Fitting a helical minibinder to a Cytophagales HTH domain

A surface that mixes greasy side chains with exposed backbone poses a double problem. Its hydrocarbon is best shielded from water, yet any backbone group covered along the way needs a new hydrogen-bond partner. The target here, an HTH cro/C1-type domain-containing protein from Cytophagales, offered such a surface across its helices and loops. None of these binders was made or tested, and all structures and binding effects are predictions.

Target sequence: MQTNVLKPIRELINEALPANMQFKPTKDFYQQVGINKHRFSKIMRGEIQPQRNELYTIAAHFQIPAHKLL

Starting 90-residue minibinder: SEREERREFLETARRLLRLAREAVERGEGDEQFLRKIAQAEQLVQRLEDADRRTAGGESPAVRAALAEIIDDLLWYLFQLRWRYLRRRRQ

Predicted starting complex, target first:
């Protein structure tokens, strides 16, 4: 794990997904994670810090271990 | 299988403990953080020993205690990462 280069959560998610897959959130995604579109966009860009429960909910949705979002 | 799941859990715990120790080397964390690391390392050793004996000598309570400490360490490390990310954007 490269801890010397800090990346936004969006980049960490893309690195954990299959190479030919892009994350494109839908209305159902926002309902499932319980985070509105505006707040989620800011979290992905690194503009605001997710809450502890939001971090785990995002990780669970993508089926990746939460430590991958470090 | 349960054996594979235990192995993956322990591997994840060891990776997080390595990251936590690296943070301590950078001057992060207080005395309580160091105690959590030491406790987690001790519980990891107990679970590894039990897994080798195949008798499952450790209870689910040991695994649950480790998981709680690992979650706390993960959240602390995430907050450190977030603070560094914000500074780089200023």
């Amino acid at each position: 794990m490269q801890t010397n280069v800090l990346k936004p959560i969006r980049e960490l998610i893309n690195e954990a997904l299959p190479a030919n897959m892009q994350f494109k959130p839908t209305k159902d995604f926002y309902q499932q994670v319980g985070i509105n579109k505006h707040r989620f966009s800011k979290i992905m860009r690194g503009e605001i810090q997710p809450q502890r429960n939001e971090l785990y909910t995002i990780a669970a949705h993508f089926q990746i271990p939460a430590h991958k979002l470090l | 299988s349960e054996r594979e799941e235990r192995r993956e859990f322990l591997e994840t715990a060891r990776r997080l403990l390595r990251l936590a120790r690296e943070a301590v080397e950078r001057g992060e964390g207080d005395e309580q953080f160091l105690r959590k690391i030491a406790q987690a390392e001790q519980l990891v050793q107990r679970l590894e020993d039990a897994d080798r004996r195949t008798a499952g000598g450790e209870s689910p309570a040991v695994r649950a205690a480790l998981a709680e400490i690992i979650d706390d360490l993960l959240w602390y490390l995430f907050q450190l990462r977030w603070r560094y990310l914000r500074r780089r954007r200023q």

The starting binder leaned mainly on its third helix. Its Leu74, Trp75, Leu77 and Phe78 covered a patch that included target Leu55, Tyr56 and Leu70, while later turns reached the target loops around Leu6 and Gly46. This design was the first baseline, the best so far against which edits were judged.

The predicted verdict on trial 1, E22N+R81S+R89G, was reduced binding, and the variant could not be placed reliably. Binder Arg81 had lain against target Leu6 and Leu70 and hydrogen-bonded to the backbone of Lys7 and Leu70. Binder Arg89 had bonded to the target's Arg45 backbone, while Glu22 had no lasting partner. Losing the arginines' reach was a plausible cause, though no edit was isolated.

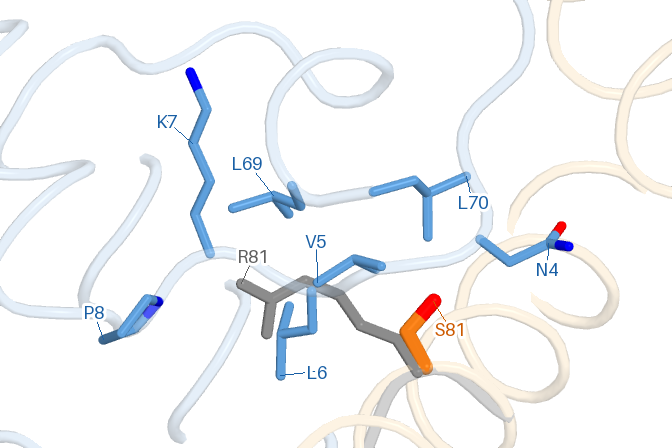
R81S near target Leu6, Lys7 and Leu70, with the old side chain gray, the new one orange and target residues blue. In every panel, a dashed line is a polar contact in that particular model; the discussion ignores those that don't recur across predictions.

For this binder, trial 2's L16N+R81Q+W82Y was predicted to hinder binding, leaving no dependable bound structure. Binder Leu16, on the first helix, had touched target His67, and binder Trp82 had covered target Gly46, Ile48 and Gln49. The edits reduced nonpolar surface and removed the charge at position 81, either of which could have mattered.

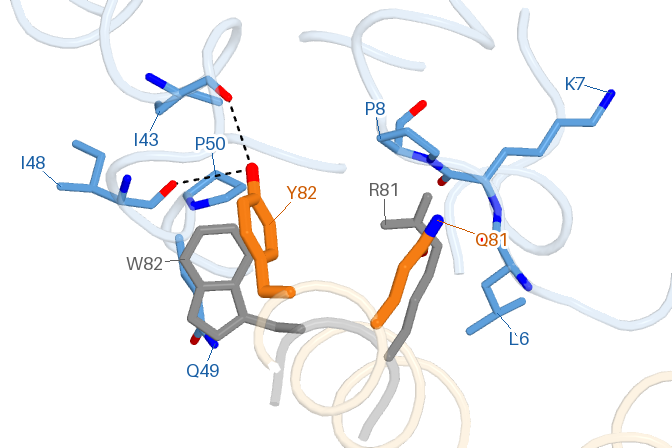
W82Y and R81Q beside target Leu6, Lys7, Ile48 and Gln49.

In trial 3, the model said L19E+L77E+R81H+Y84K weakened the interface, and it found no convincing placement. Binder Leu19, Leu77 and Tyr84 had rested on target Met1, Leu70 and Leu6, respectively. Charged replacements probably suited those greasy partners poorly, and histidine lacked Arg81's reach.

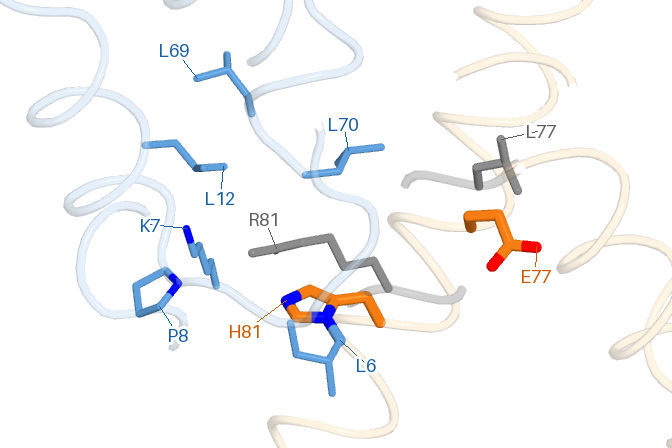
R81H and L77E near target Leu6, Lys7 and Leu70.

The computed verdict on trial 4, E5D, was unchanged binding. Neither acid at this first-helix position held a lasting target contact, and the baseline kept Glu5.

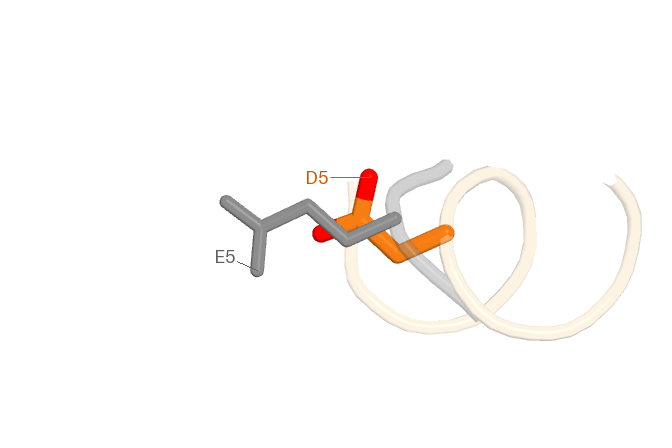
E5D, with no target residue close enough to draw.

Trial 5's R81D+W82Y+R89Y was expected to hinder binding, and its bound arrangement was uncertain. Both binder arginines had hydrogen-bonded to target backbone, and a short, negative aspartate cannot replace arginine as a donor. The smaller ring at position 82 may also have covered the target's Gly46 loop less well.

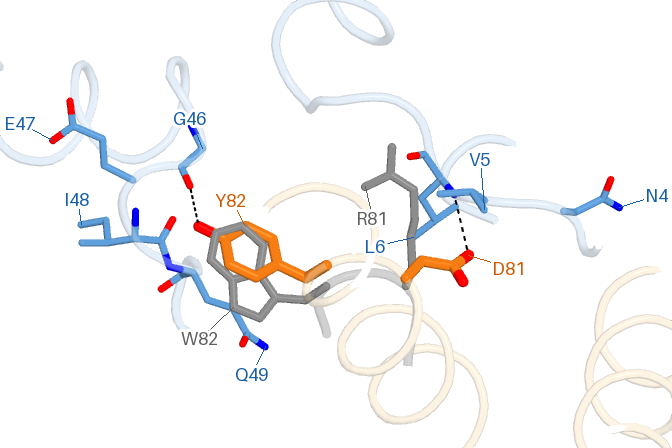
W82Y and R81D near target Leu6, Gly46, Ile48 and Gln49.

In trial 6, the model said L74N weakened the interface. Binder Leu74 had nestled among target Tyr56, Ala66, His67 and Leu70. Asparagine is similar in size but polar, so the likely problem was burying an amide in mostly nonpolar surroundings, although no reliable structure emerged to show this.

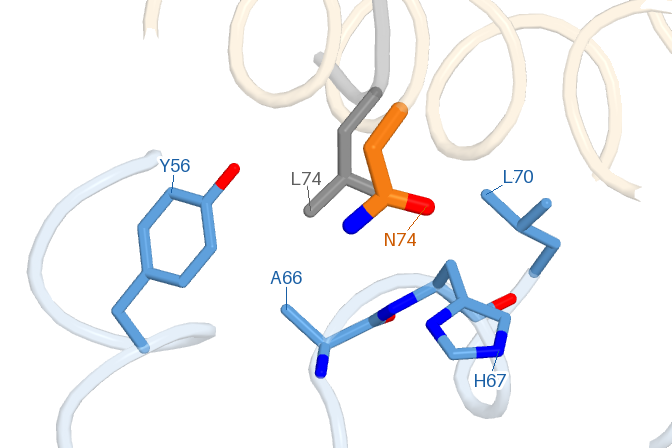
L74N among target Tyr56, Ala66, His67 and Leu70.

The predicted verdict on trial 7, W82L, was reduced binding, with the binder's position unresolved. Its tryptophan had spread over target Gly46, Ile48 and Gln49. In this baseline, a small branched hydrocarbon apparently could not stand in for that broad ring.

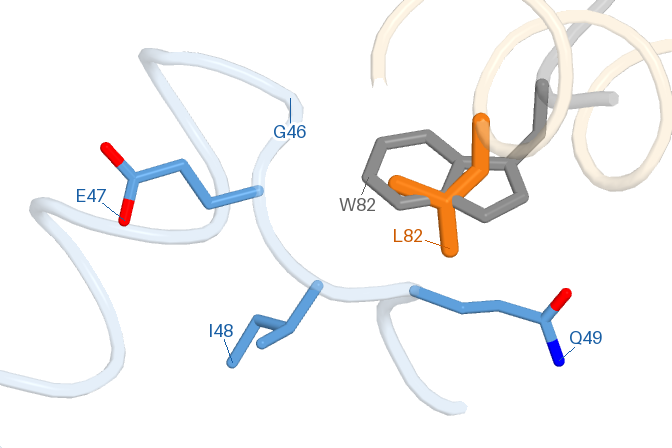
W82L beside target Gly46, Glu47, Ile48 and Gln49.

For this binder, trial 8's L77Y was predicted to hinder binding. Binder Leu77 had met target Leu70, a simple pairing of hydrocarbons. Tyrosine may have been too bulky or too polar there, but the modelled complex was too uncertain to say which.

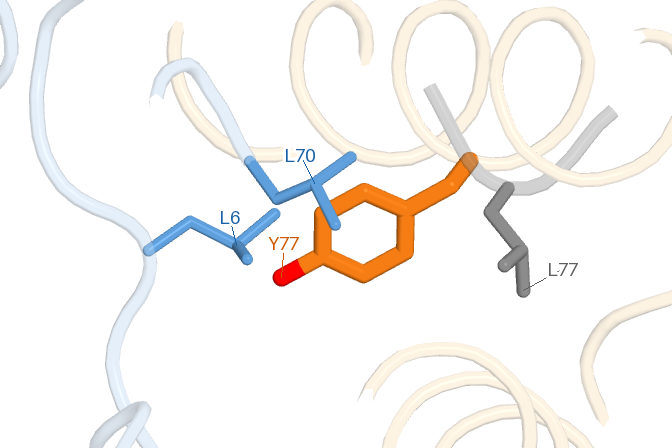
L77Y near target Leu6 and Leu70.

In trial 9, the model said L74F strengthened the interface. Binder Phe74 kept leucine's contacts with target Tyr56, Ala66, His67 and Leu70 and also reached Leu55. Elsewhere, binder Arg15 gained a hydrogen bond to the target's His67 backbone. Together with L74N, this suggested a pocket that preferred hydrocarbon and had room for more. L74F entered the baseline.

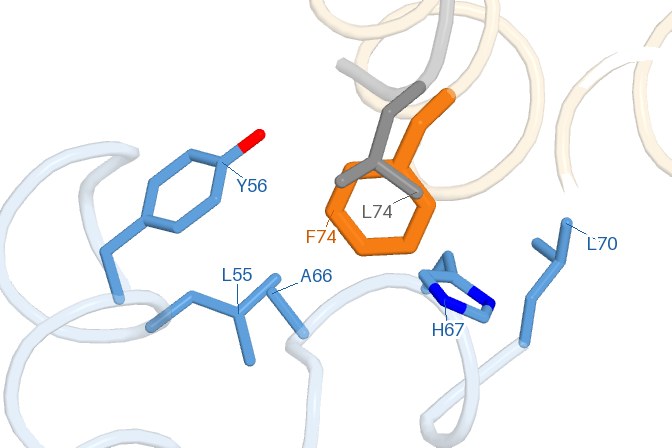
L74F among target Leu55, Tyr56, Ala66, His67 and Leu70.

The computed verdict on trial 10, R86Q, was unchanged binding. Binder Arg86, on the third helix, had no regular partner, whereas glutamine bonded to the backbone of target Gly46. Such a bond may merely repay the cost of displacing water. The edit was not kept.

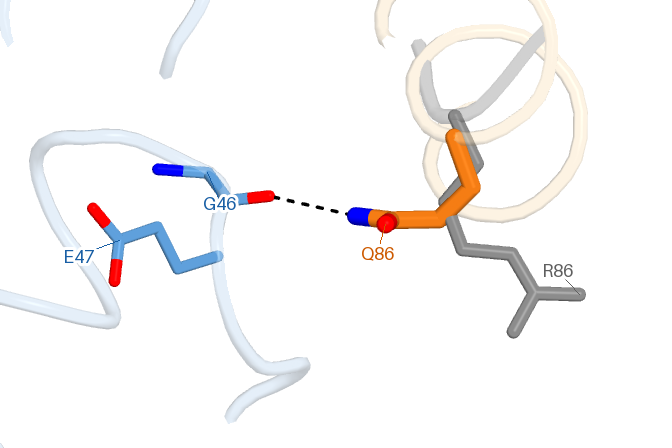
R86Q beside target Gly46 and Glu47.

Trial 11's Y84L+L85F+R88Q was predicted to help binding. All three original side chains, near the end of the third helix, had leaned on target Leu6. Binder Leu84 now only grazed it, but Phe85 extended across target Leu6, Lys7, Pro8 and Gly46. Binder Gln88 touched target Val5 and Leu6 and bonded to the Leu6 backbone, and binder Trp82 picked up target Ile9. Broader coverage of the loops plausibly explained the gain, and the edits joined the baseline as a set.

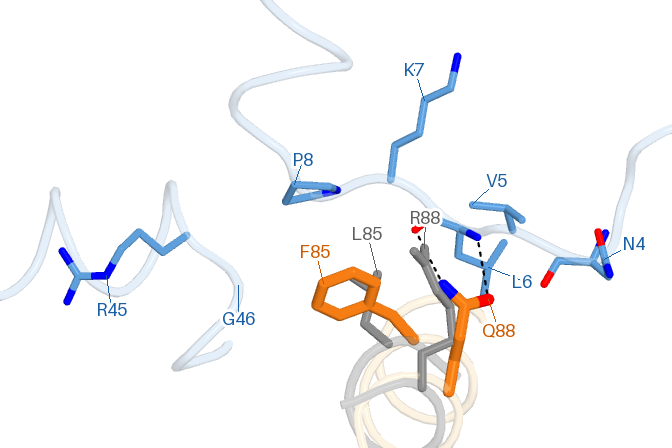
L85F and R88Q near target Val5, Leu6, Lys7, Pro8 and Gly46.

In trial 12, the model said T12A+L16I+W82Q+R86Q strengthened the interface. On the binder's first helix, Ala12 kept threonine's contact with target His67, Ile16 met that residue more fully than leucine had, and Arg15 gained another hydrogen bond to it. Binder Gln86 bonded to the backbone of target Gly46, a residue arginine had only brushed. Yet Gln82 merely skimmed the target loop that tryptophan had covered. The other gains may have offset that loss, or an amide may have suited this loop better than leucine had. All four edits were carried forward.

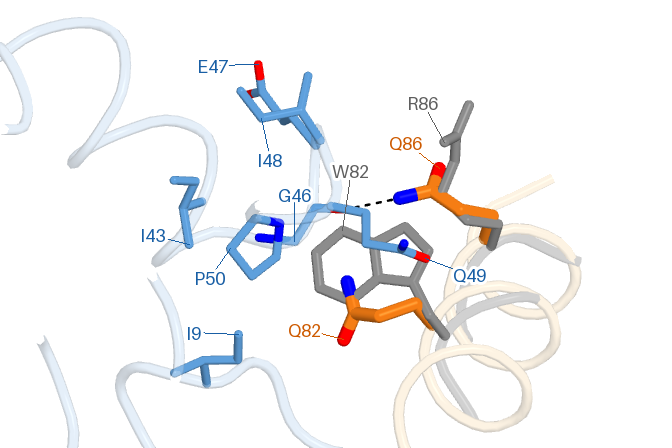
W82Q and R86Q near target Ile9, Gly46, Ile48 and Gln49.

The predicted verdict on trial 13, L77A+R81I+F85T+R89L, was sharply reduced binding, without a trustworthy bound structure. The edits shrank binder Leu77, which had met target Leu70, and Phe85, which had spanned target Leu6 to Pro8. They also removed the group that let Arg81 bond to the target's Lys7 backbone. These losses probably outweighed the change at binder Arg89, which had only grazed the target.

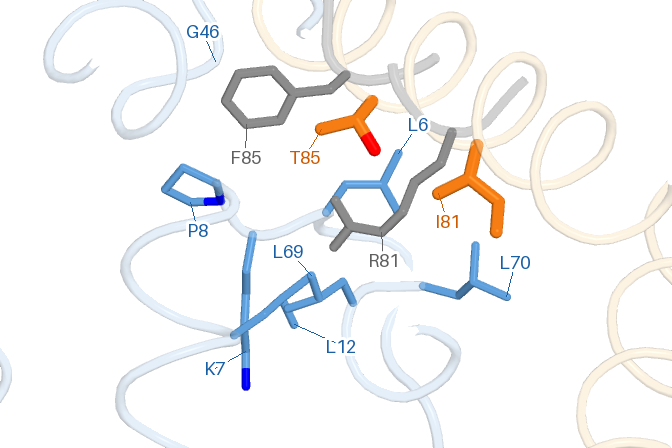
R81I and F85T, laid onto the earlier design's pose, near target Leu6, Lys7, Pro8 and Leu70.

For this binder, E5D, repeated in trial 14, was again predicted to be binding-neutral. Neither side chain engaged the target consistently, and the baseline stood.

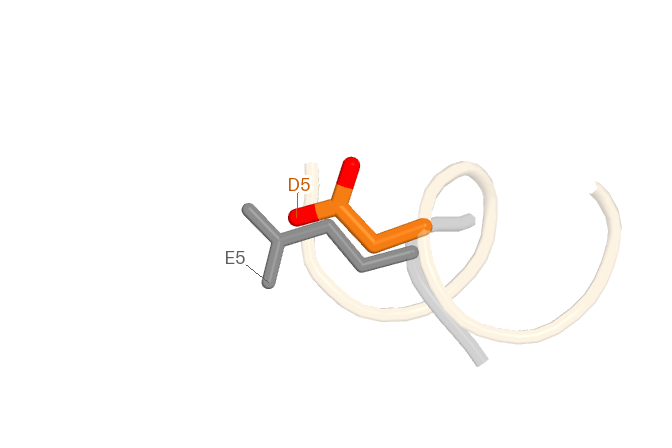
E5D, with no target residue near enough to be shown.

In trial 15, the model said F78Y+R81E+Q88R greatly weakened the interface. Binder Phe78 had sat against target Ile9, Pro50 and Leu55, but the binder shifted and tyrosine met Gln49, Leu55 and Leu70. Positions 81 and 88 lost their steady contacts, including their bonds to target backbone. Binder Arg15 also let go of target His67, and Phe85 of target Pro8. A hydroxyl in a greasy pocket and an acid facing backbone carbonyls were both plausible causes.

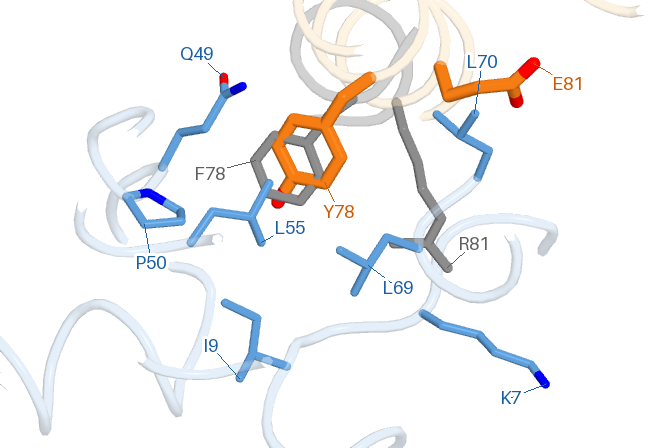
F78Y and R81E near target Lys7, Ile9, Pro50, Leu55 and Leu70.

The computed verdict on trial 16, A50V, was improved binding. Neither residue at this second-helix position held a target contact, so direct contacts did not explain it. Binder Phe9 gained target His67 and Leu70, Ala12 traded His67 for Leu70, and Arg15 lost its bonds to His67. Valine may have adjusted how the binder's helices sat together. It joined the baseline.

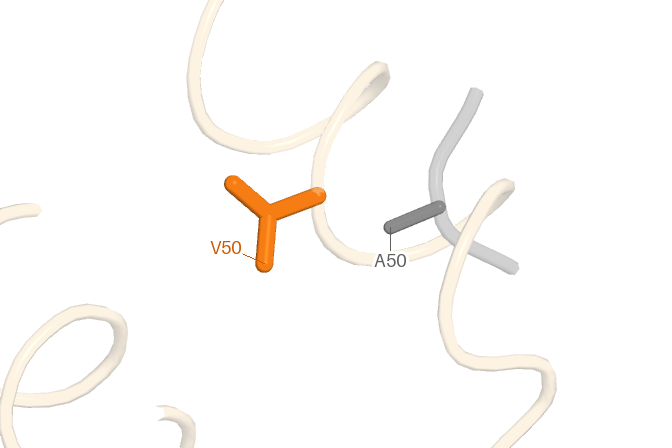
A50V, with the old binder laid onto the new pose and no target residue close enough to draw.

Trial 17's L19K+F74Y+Q79M was predicted to hinder binding. Binder Tyr74 kept phenylalanine's neighbors and added a bond to the target's Ala66 backbone. Binder Lys19 stayed on target Leu6 and bonded to the Asn4 backbone, while Met79, like glutamine before it, only brushed target Gln49. However, binder Ala12 and Arg15 lost their hold on target Leu70, and Arg81 came off target Leu6. The new hydrogen bonds apparently did not pay for the disturbed fit.

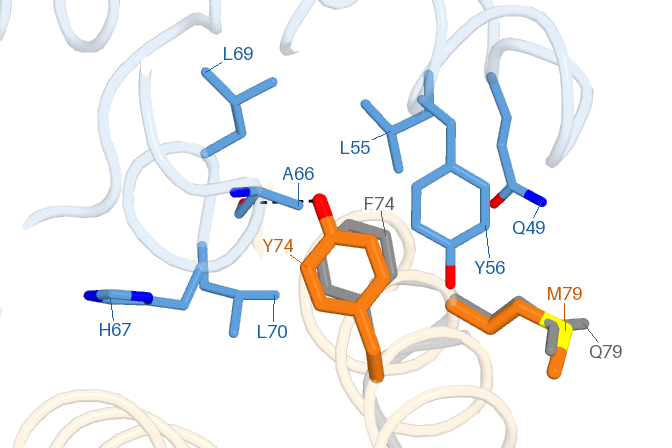
F74Y and Q79M near target Gln49, Tyr56, Ala66, His67 and Leu70.

The best design was therefore the one from trial 16, carrying T12A+L16I+A50V+L74F+W82Q+Y84L+L85F+R86Q+R88Q. Its interface was modelled with confidence, and its predicted binding was far better than the starting design's.

Final sequence: SEREERREFLEAARRILRLAREAVERGEGDEQFLRKIAQAEQLVQRLEDVDRRTAGGESPAVRAALAEIIDDLFWYLFQLRQRLFQRQRQ

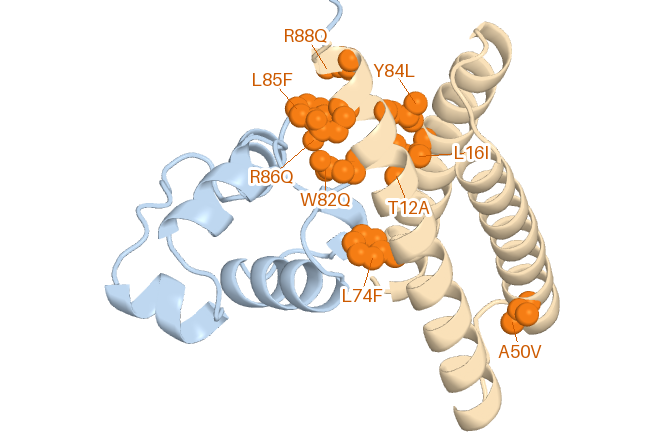
The final complex, with the target pale blue, the binder pale orange and side chains that differ from the start as orange spheres.

Against this target, the predictions favored a nonpolar core of binder Phe74, Trp75, Leu77 and Phe78 over the patch around target Leu55 and Leu70. Single edits supported phenylalanine at 74 and leucine over tyrosine at 77. Alongside, binder Asp71 and Asp72 formed salt bridges with target Arg52, though neither was varied. The first helix added cover at target His67 and Leu70, perhaps helped indirectly by binder Val50.

At the target's loops, the favored design paired a broad ring, binder Phe85, with side chains that could donate hydrogen bonds to backbone: Arg81 to target Lys7 and Leu70, Gln82 and Gln86 to target Gly46, and Gln88 to target Leu6. Every variant that replaced Arg81 fared worse, although always with other edits present. The predictions argued against asparagine at 74, against leucine at 82 in the starting design and, less directly, against hydroxyls or charges in the core. An added hydrogen bond was not enough by itself, and the designs that came out ahead kept the nonpolar core intact.